Sequence variants of a minibinder against a DUF3024 protein

The target was a DUF3024 domain-containing protein from Pseudomonadota.

Target sequence: MKWTNWILIQVDRLLPARRITIVEADTPPQKLPRRNLVLAREDNEDWAVAFRCPCGCGKRLELLLIEEANPNWSINISKEGKPTLHPSVWLKGGCKSHFWLRNGKIIWV

Starting binder sequence: NNNFLDEPMPFEEENLQLFIIAVEYILKELADYMTEEEREFLKRLLRKLKERRVTNRDLVRHDKVITKIRKRIEERQ

Backbone model:
């Protein structure tokens, strides 16, 4: 992890919890917010969530929420709109980031 | 390395924009947790970020300021 990315991670700890926007679709939009997540929900079914990798590498992460996918994730959204993902996100290539998202906060492993 | 601190930081443009937004938030919302000197430093840093003039010296100083702000928040909560 680059020294500059370490600095961005420390600053992120002071920023507000990430929020989630829901779009009526089976696929999240190509253009993503800088920090927040976009959930694709259609007919009350959660398809996928997308966001930019919190390490600062700029990578678009798209996580499938459907049970049929492997891997897949589950998402819980608090009353305040703060998302929790389960399980952790562990990228095996690129930046190799490994983190939890809990109540809109990134917890690095 | 004497030159490290004066070297410009190679921020990718997307990361630079994230940093600008973060410093703006800190100045606006966390003012109660910083000294006047720290506030003035962050204002100068914000200008340097927008002008793409940030060095590693600036980032070292920024990290020290952020650590102090974070500790004050933790102490009051």
């Amino acid at each position: 992890m680059k020294w500059t990315n370490w600095i961005l991670i420390q600053v992120d700890r002071l920023l507000p919890a990430r929020r989630i926007t829901i779009v009526e679709a089976d696929t999240p939009p190509q253009k993503l917010p800088r920090r927040n997540l976009v959930l694709a929900r259609e007919d009350n079914e959660d398809w996928a969530v997308a966001f930019r990798c919190p390490c600062g590498c700029g990578k678009r992460l798209e996580l499938l929420l459907i049970e049929e996918a492997n891997p897949n994730w589950s998402i819980n959204i608090s009353k305040e709109g703060k998302p929790t993902l389960h399980p952790s996100v562990w990228l095996k290539g690129g930046c190799k980031s490994h983190f939890w998202l809990r109540n809109g906060k990134i917890i690095w492993v | 390395n004497n030159n490290f601190l004066d070297e410009p930081m190679p921020f990718e443009e997307e990361n630079l924009q994230l940093f600008i937004i973060a410093v703006e938030y800190i100045l606006k919302e966390l003012a109660d947790y910083m000294t006047e000197e720290e506030r003035e430093f962050l204002k100068r840093l914000l200008r340097k970020l927008k002008e793409r003039r940030v060095t590693n010296r600036d980032l070292v100083r920024h990290d020290k300021v952020i650590t102090k702000i974070r500790k004050r928040i933790e102490e009051r909560q």

All structures and changes in binding were predicted by computer, and none was measured at the bench.

Round 1 applied Glu14Gln + Leu59Phe to the starting binder, the initial parent sequence. Glu14, in helix 2, formed a salt bridge with target Arg52, and Leu59, in helix 4, rested against target Trp3. The variant was predicted to bind less tightly than the parent sequence. It could not be placed reliably on the target, and the effects of the two changes could not be separated.

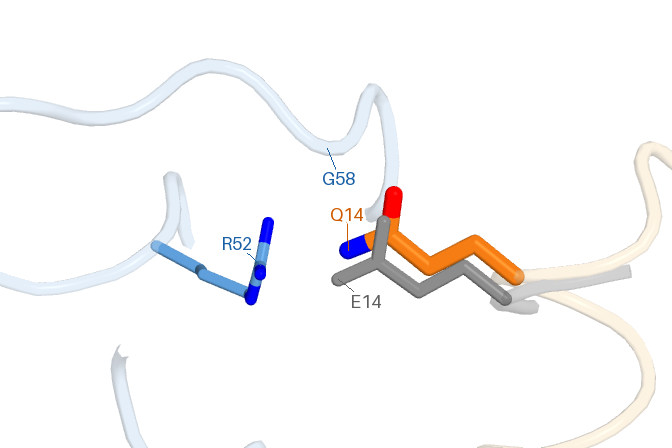
Binder Glu14Gln near target Arg52 and Gly58, with the old side chain gray, the new one orange and target residues blue. Only one of the repeated predictions is pictured each time, with dashes for its possible hydrogen bonds; only those that persist from model to model count as bonds in the text.

Round 2 tried Leu18Glu + Ile66Thr. In the binder, Leu18 of helix 2 lay against target Arg34, and Ile66 of helix 4 against target Leu14. Incorporating the pair reduced predicted affinity. No dependable bound structure emerged. Both changes made a nonpolar contact polar, so either might have been responsible.

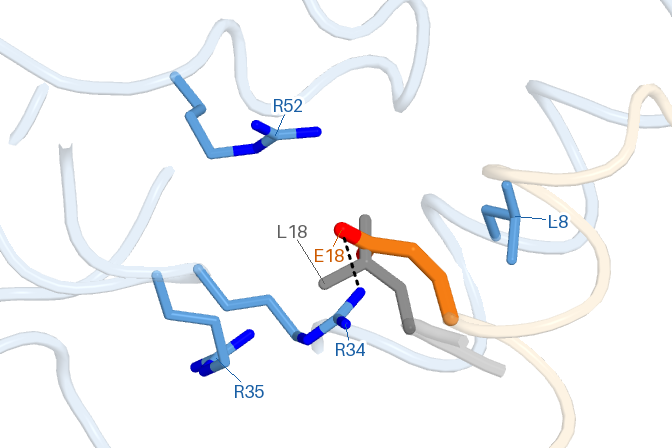
Binder Leu18Glu with target Leu8, Arg34, Arg35 and Arg52.

Round 3 looked at Val60Gln in helix 4, where the valine had contacted target Trp3. The prediction was enhanced binding, and the variant became the parent sequence. Gln60 only grazed that tryptophan, while binder Met9 now leaned on it. The benefit may have come from this rearrangement more than from the glutamine's own contact.

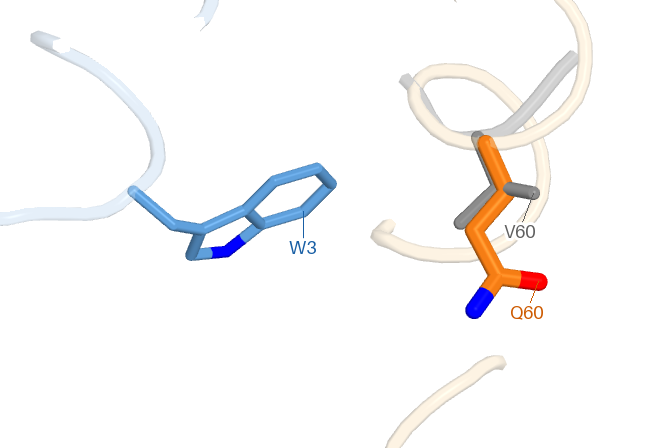
Binder Val60Gln beside target Trp3.

Round 4 made Glu14Gln alone, at the glutamate paired with target Arg52. This variant was expected to bind far less tightly than the parent sequence. Its position on the target was uncertain. Glutamine keeps roughly the shape of glutamate but is neutral, which suggested that the negative charge mattered.

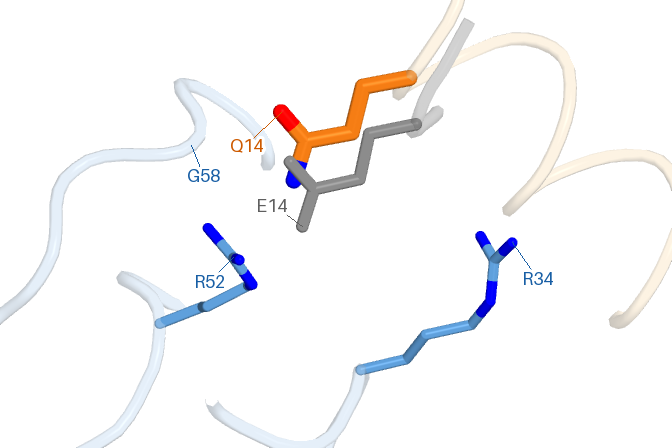
Binder Glu14Gln with target Arg34, Arg52 and Gly58.

Round 5 introduced Tyr25Leu in helix 2, where the tyrosine lay across target loop residues Leu15 and Pro16. The change sharply lowered computed affinity, and the complex could not be modelled with confidence. Aromatic rings often stack well on proline, and the smaller leucine probably could not cover the same surface.

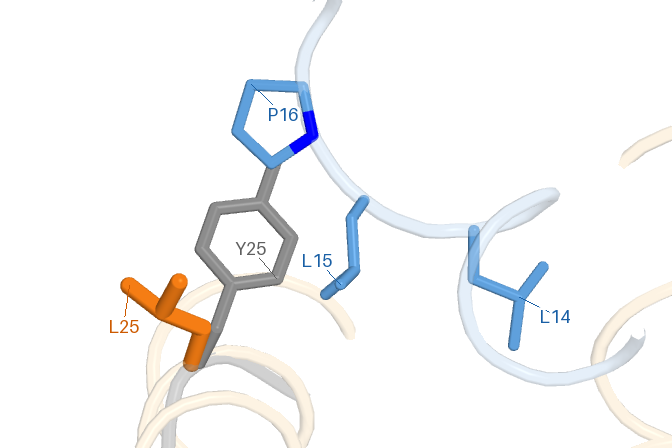
Binder Tyr25Leu, overlaid on the earlier design's pose, with target Leu14, Leu15 and Pro16.

Round 6 combined Met9Lys + Arg70Pro. Binder loop residue Met9 touched target Trp3 and Thr4. Binder Arg70, in helix 4, contacted target Leu14 and the similarly charged Arg13. The predicted call was greatly reduced binding, with no trustworthy arrangement of the chains. Proline may have distorted the helix, or lysine may have suited the methionine's site poorly.

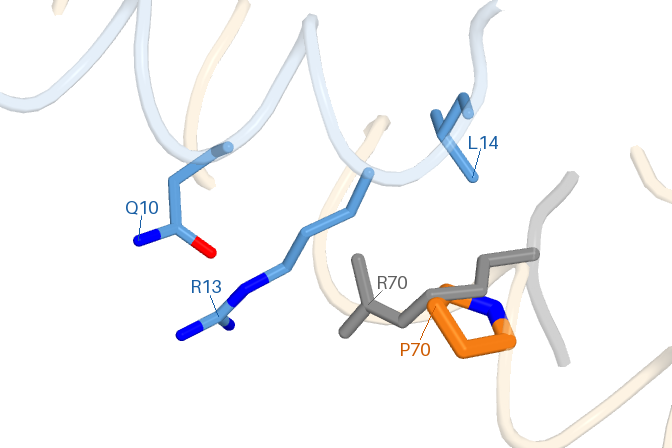
Binder Arg70Pro with target Gln10, Arg13 and Leu14.

Round 7 tested Leu59Ile, at a leucine that by then touched both Trp3 and Ile7 of the target. The variant was modelled as binding less tightly than the parent sequence. Ile59 kept only the contact with target Ile7. Since the two side chains are equal in size, the difference probably lay in where they branch.

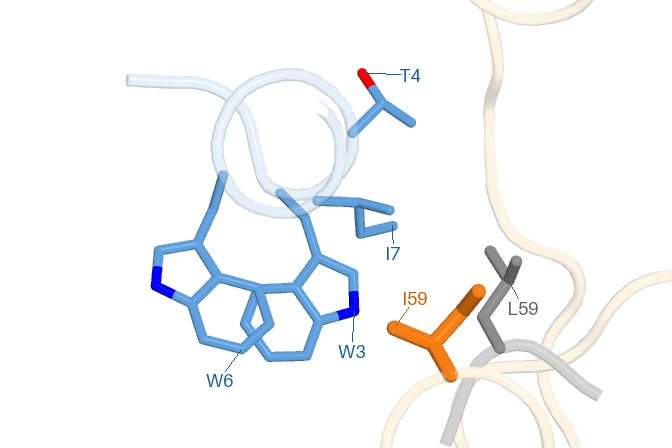
Binder Leu59Ile with target Trp3, Thr4, Trp6 and Ile7.

Round 8 put Leu59Lys at the same site against target Trp3 and Ile7. Incorporating lysine cut predicted affinity steeply and left the binding geometry unresolved. A charge was presumably costly to bury against these nonpolar side chains.

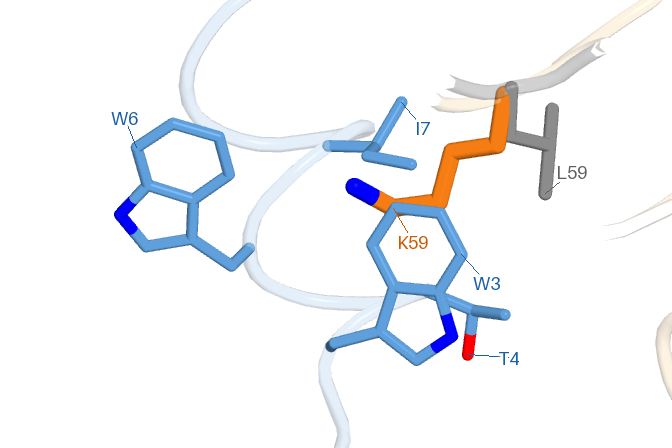
Binder Leu59Lys, overlaid on the earlier design's pose, with target Trp3, Thr4, Trp6 and Ile7.

Round 9 examined Phe19Met in helix 2, where the ring met Ile7 and Leu8 on the target helix. The calculation indicated enhanced binding, and the change joined Val60Gln in the parent sequence. Met19 kept both contacts and also reached target Val11, while binder Glu14 gained a salt bridge with target Arg34. Flexible methionine may have followed this nonpolar surface better than a rigid ring.

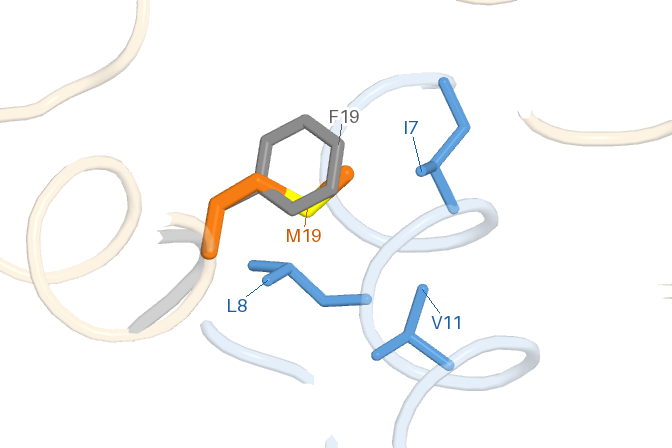
Binder Phe19Met with target Ile7, Leu8 and Val11.

Round 10 made Pro8Ile, at a binder loop position with no consistent target contact. The variant was predicted to bind far less tightly than the parent sequence. The isoleucine found no lasting partner either, and neighbouring Met9 lost its contact with target Thr4. Proline restricts the backbone, so it may have held the loop in a useful shape.

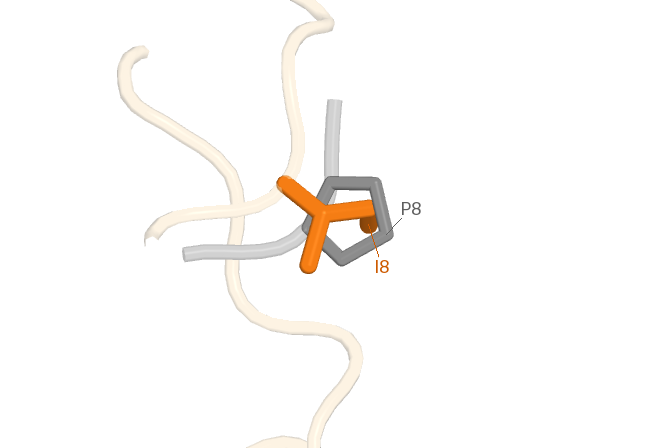
Binder Pro8Ile, with no target residue near enough to draw.

Round 11 paired Leu59Trp + Ile69Leu in helix 4. In the parent sequence, Leu59 contacted target Ile7, and Ile69 just brushed target Leu14. Together the changes reduced expected affinity. Trp59 still met target Ile7 and Leu69 settled against target Leu14, but three binder-to-target contacts disappeared: Glu14 with Arg34, Leu30 with Leu14, and the hydrogen bond from Asn56 to Trp3. Accommodating the new side chains may have shifted the interface.

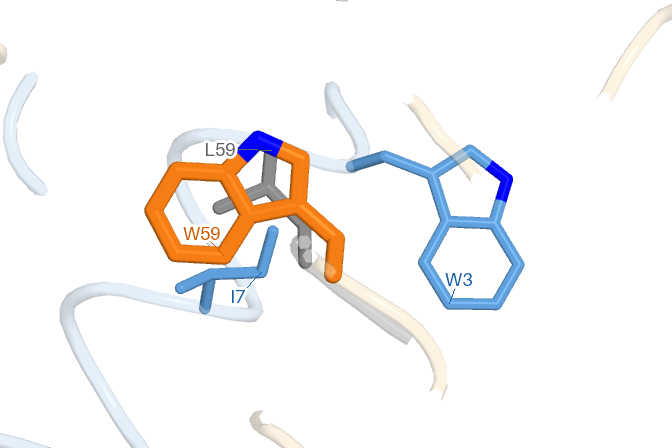
Binder Leu59Trp with target Trp3 and Ile7.

Round 12 looked at Glu14Pro, replacing the glutamate now bridged to target Arg34. The prediction was much weaker binding. Pro14 made no persistent target contact, and binder Met9 came away from target Thr4. As with glutamine here, the missing charge was a likely cause, and proline may also have disturbed helix 2.

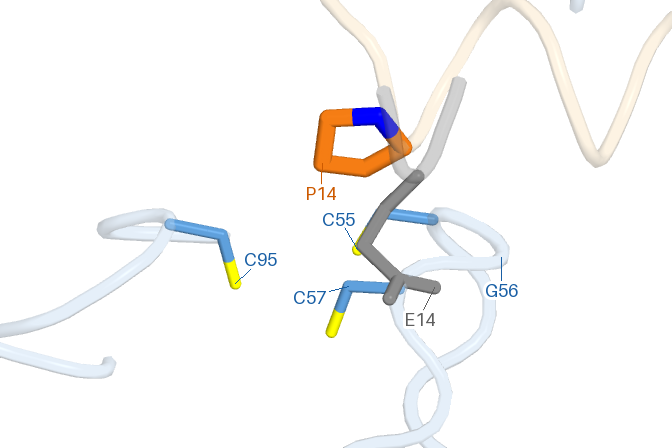
Binder Glu14Pro, with the old binder overlaid on the new pose, near target Cys55, Gly56, Cys57 and Cys95.

Round 13 tried Glu12Tyr in the binder loop, where the glutamate formed a salt bridge with target Lys2. The variant was computed to bind far less tightly than the parent sequence. Tyr12 hydrogen bonded to that lysine instead. Binder Glu14 lost its bridge to target Arg34, and binder Asn15 its hydrogen bond to the backbone of target Gly56. The charge pair had probably helped position this whole stretch.

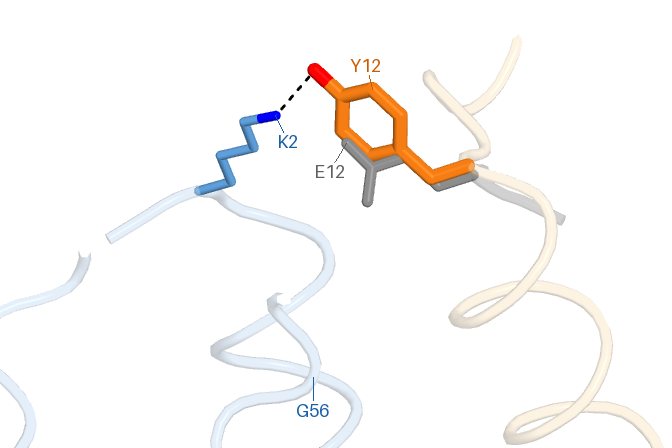
Binder Glu12Tyr with target Lys2 and Gly56.

Round 14 introduced Met9Val + Ile21Glu. Met9 touched target Thr4, and Ile21, in helix 2, lay along target Arg34. Incorporating both raised predicted affinity, and both entered the parent sequence. Glu21 still lay along the arginine and added a salt bridge to it, while Val9 hardly reached the threonine. Target Ile7 gained contact with binder Asp63 and lost it with binder Leu59. The new charge pair was a plausible contributor, though neither change was tested alone.

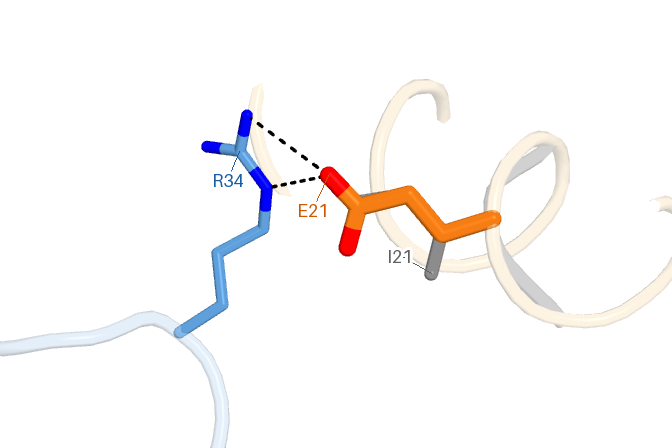
Binder Ile21Glu beside target Arg34.

Round 15 combined Glu21Asp + Leu59Tyr. Glu21 both packed and paired with target Arg34, and Leu59 now rested on target Trp3. The predicted call was a large loss of binding. Asp21 kept the salt bridge without the packing. Tyr59 contacted target Trp3, Thr4 and Ile7 and hydrogen bonded to the Thr4 backbone, and that threonine exchanged binder Phe11 for Val9 as a partner. The shorter acid or crowding by the tyrosine could have outweighed the added contacts.

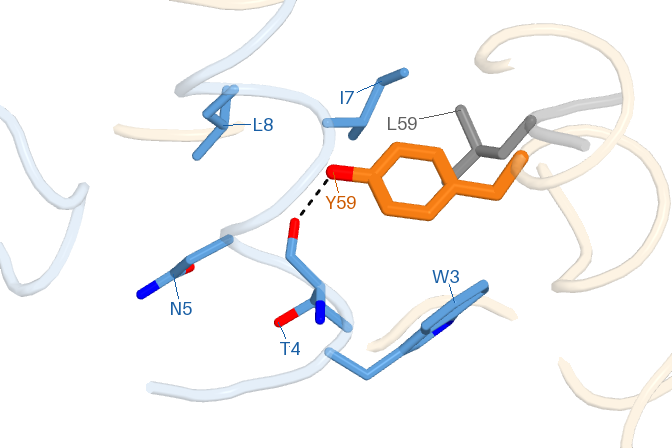
Binder Leu59Tyr with target Trp3, Thr4, Asn5, Ile7 and Leu8.

Round 16 tested Pro10Val + His62Phe. Binder loop residue Pro10 had no regular target partner, and His62, in helix 4, only skimmed target Ile7 and Val11. The variant was predicted to bind more tightly than the parent sequence and replaced it. Val10 likewise had no partner, but Phe62 packed against both target residues, and binder Ala22 gained contact with target Val11. Better filling of this nonpolar patch seemed a likely reason, although the loop change could also have contributed.

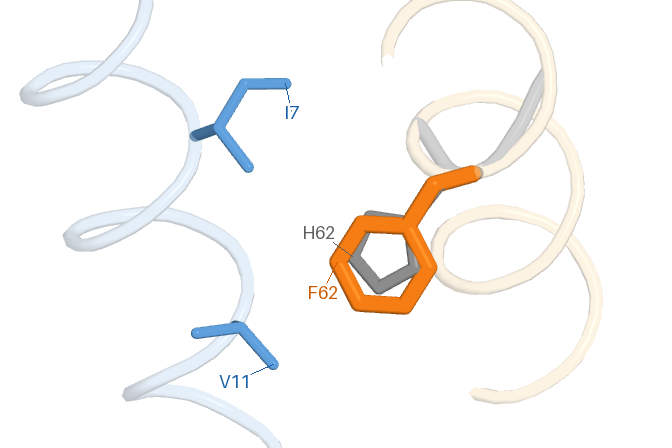
Binder His62Phe with target Ile7 and Val11.

Round 17 made Gln17Glu + Ala22Gln in helix 2. Gln17 touched target Arg34, and Ala22 sat against target Val11 and Leu15. The pair greatly reduced modelled affinity. Glu17 held no stable contact despite its charge, while Gln22 kept the alanine's partners. Binder Asn15 and Asn56 lost their hydrogen bonds to the target, and binder Leu18 left target Arg35. The larger residue at 22 may have wedged the chains apart, but its effect was not isolated.

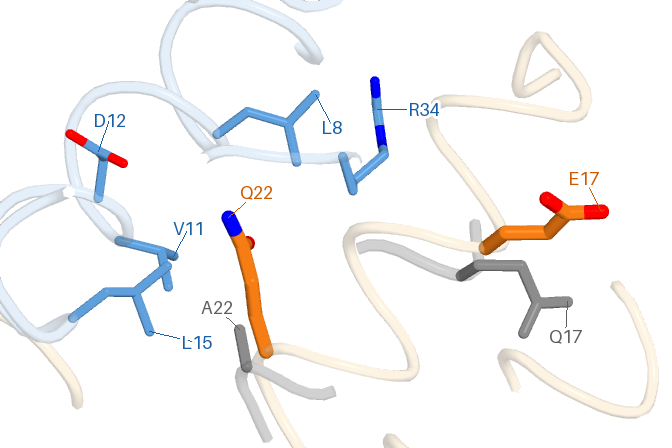
Binder Ala22Gln and Gln17Glu with target Leu8, Val11, Asp12, Leu15 and Arg34.

Round 18 looked at Met19Ile + Leu59Trp. Met19 contacted target Ile7 and Leu8, and Leu59 contacted target Trp3. Binding was predicted to fall sharply. Ile19 retained only target Leu8, while Trp59 spread over target Trp3, Thr4 and Ile7. Binder Gln60 gained contact with target Trp3, but binder Phe11, Leu18 and Ala22 lost target Thr4, Leu8 and Val11, respectively. Bulk at 59 may again have displaced other contacts, with the shorter reach of isoleucine possibly adding to the cost.

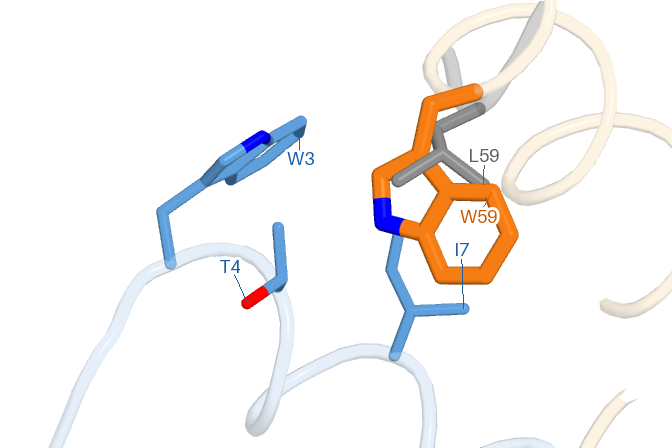
Binder Leu59Trp with target Trp3, Thr4 and Ile7.

The best design overall was that of round 16, carrying Met9Val + Pro10Val + Phe19Met + Ile21Glu + Val60Gln + His62Phe. It was predicted to bind far better than the starting binder, with a confidently modelled interface.

Final binder sequence: NNNFLDEPVVFEEENLQLMIEAVEYILKELADYMTEEEREFLKRLLRKLKERRVTNRDLQRFDKVITKIRKRIEERQ

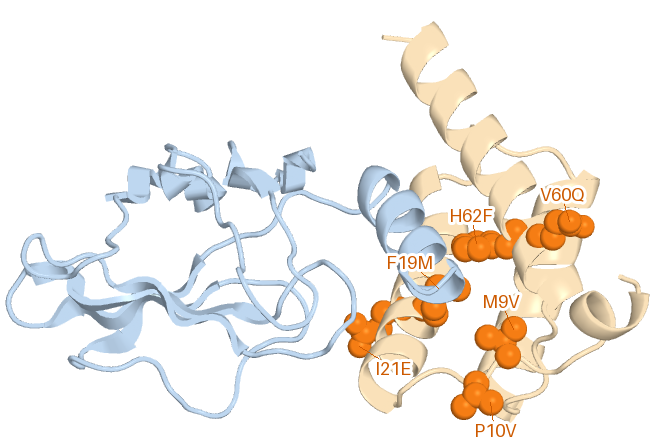
The whole final complex, with the target pale blue, the binder pale orange and side chains that differ from the start as orange spheres.

The predictions favored a closely fitted nonpolar face against the target's Trp3, Ile7, Leu8, Val11, Leu14, Leu15 and Pro16. On the binder, this meant flexible methionine at 19, aromatic tyrosine at 25 and leucine at 59, with glutamine preferred to valine at 60. Paired changes gave less direct support to phenylalanine at 62, small alanine at 22 and nonpolar residues at 18 and 66. Toward the target's basic Lys2, Arg34 and Arg52, the predictions favored binder glutamates at 12, 14 and probably 21, although only the last formed a salt bridge in the final model. They argued against removing the charges at binder positions 12 and 14, replacing binder Pro8, or putting proline in the contacting helices. Every variant with a charged, beta-branched or aromatic residue at 59 also fared worse, even when that residue itself touched more of the target.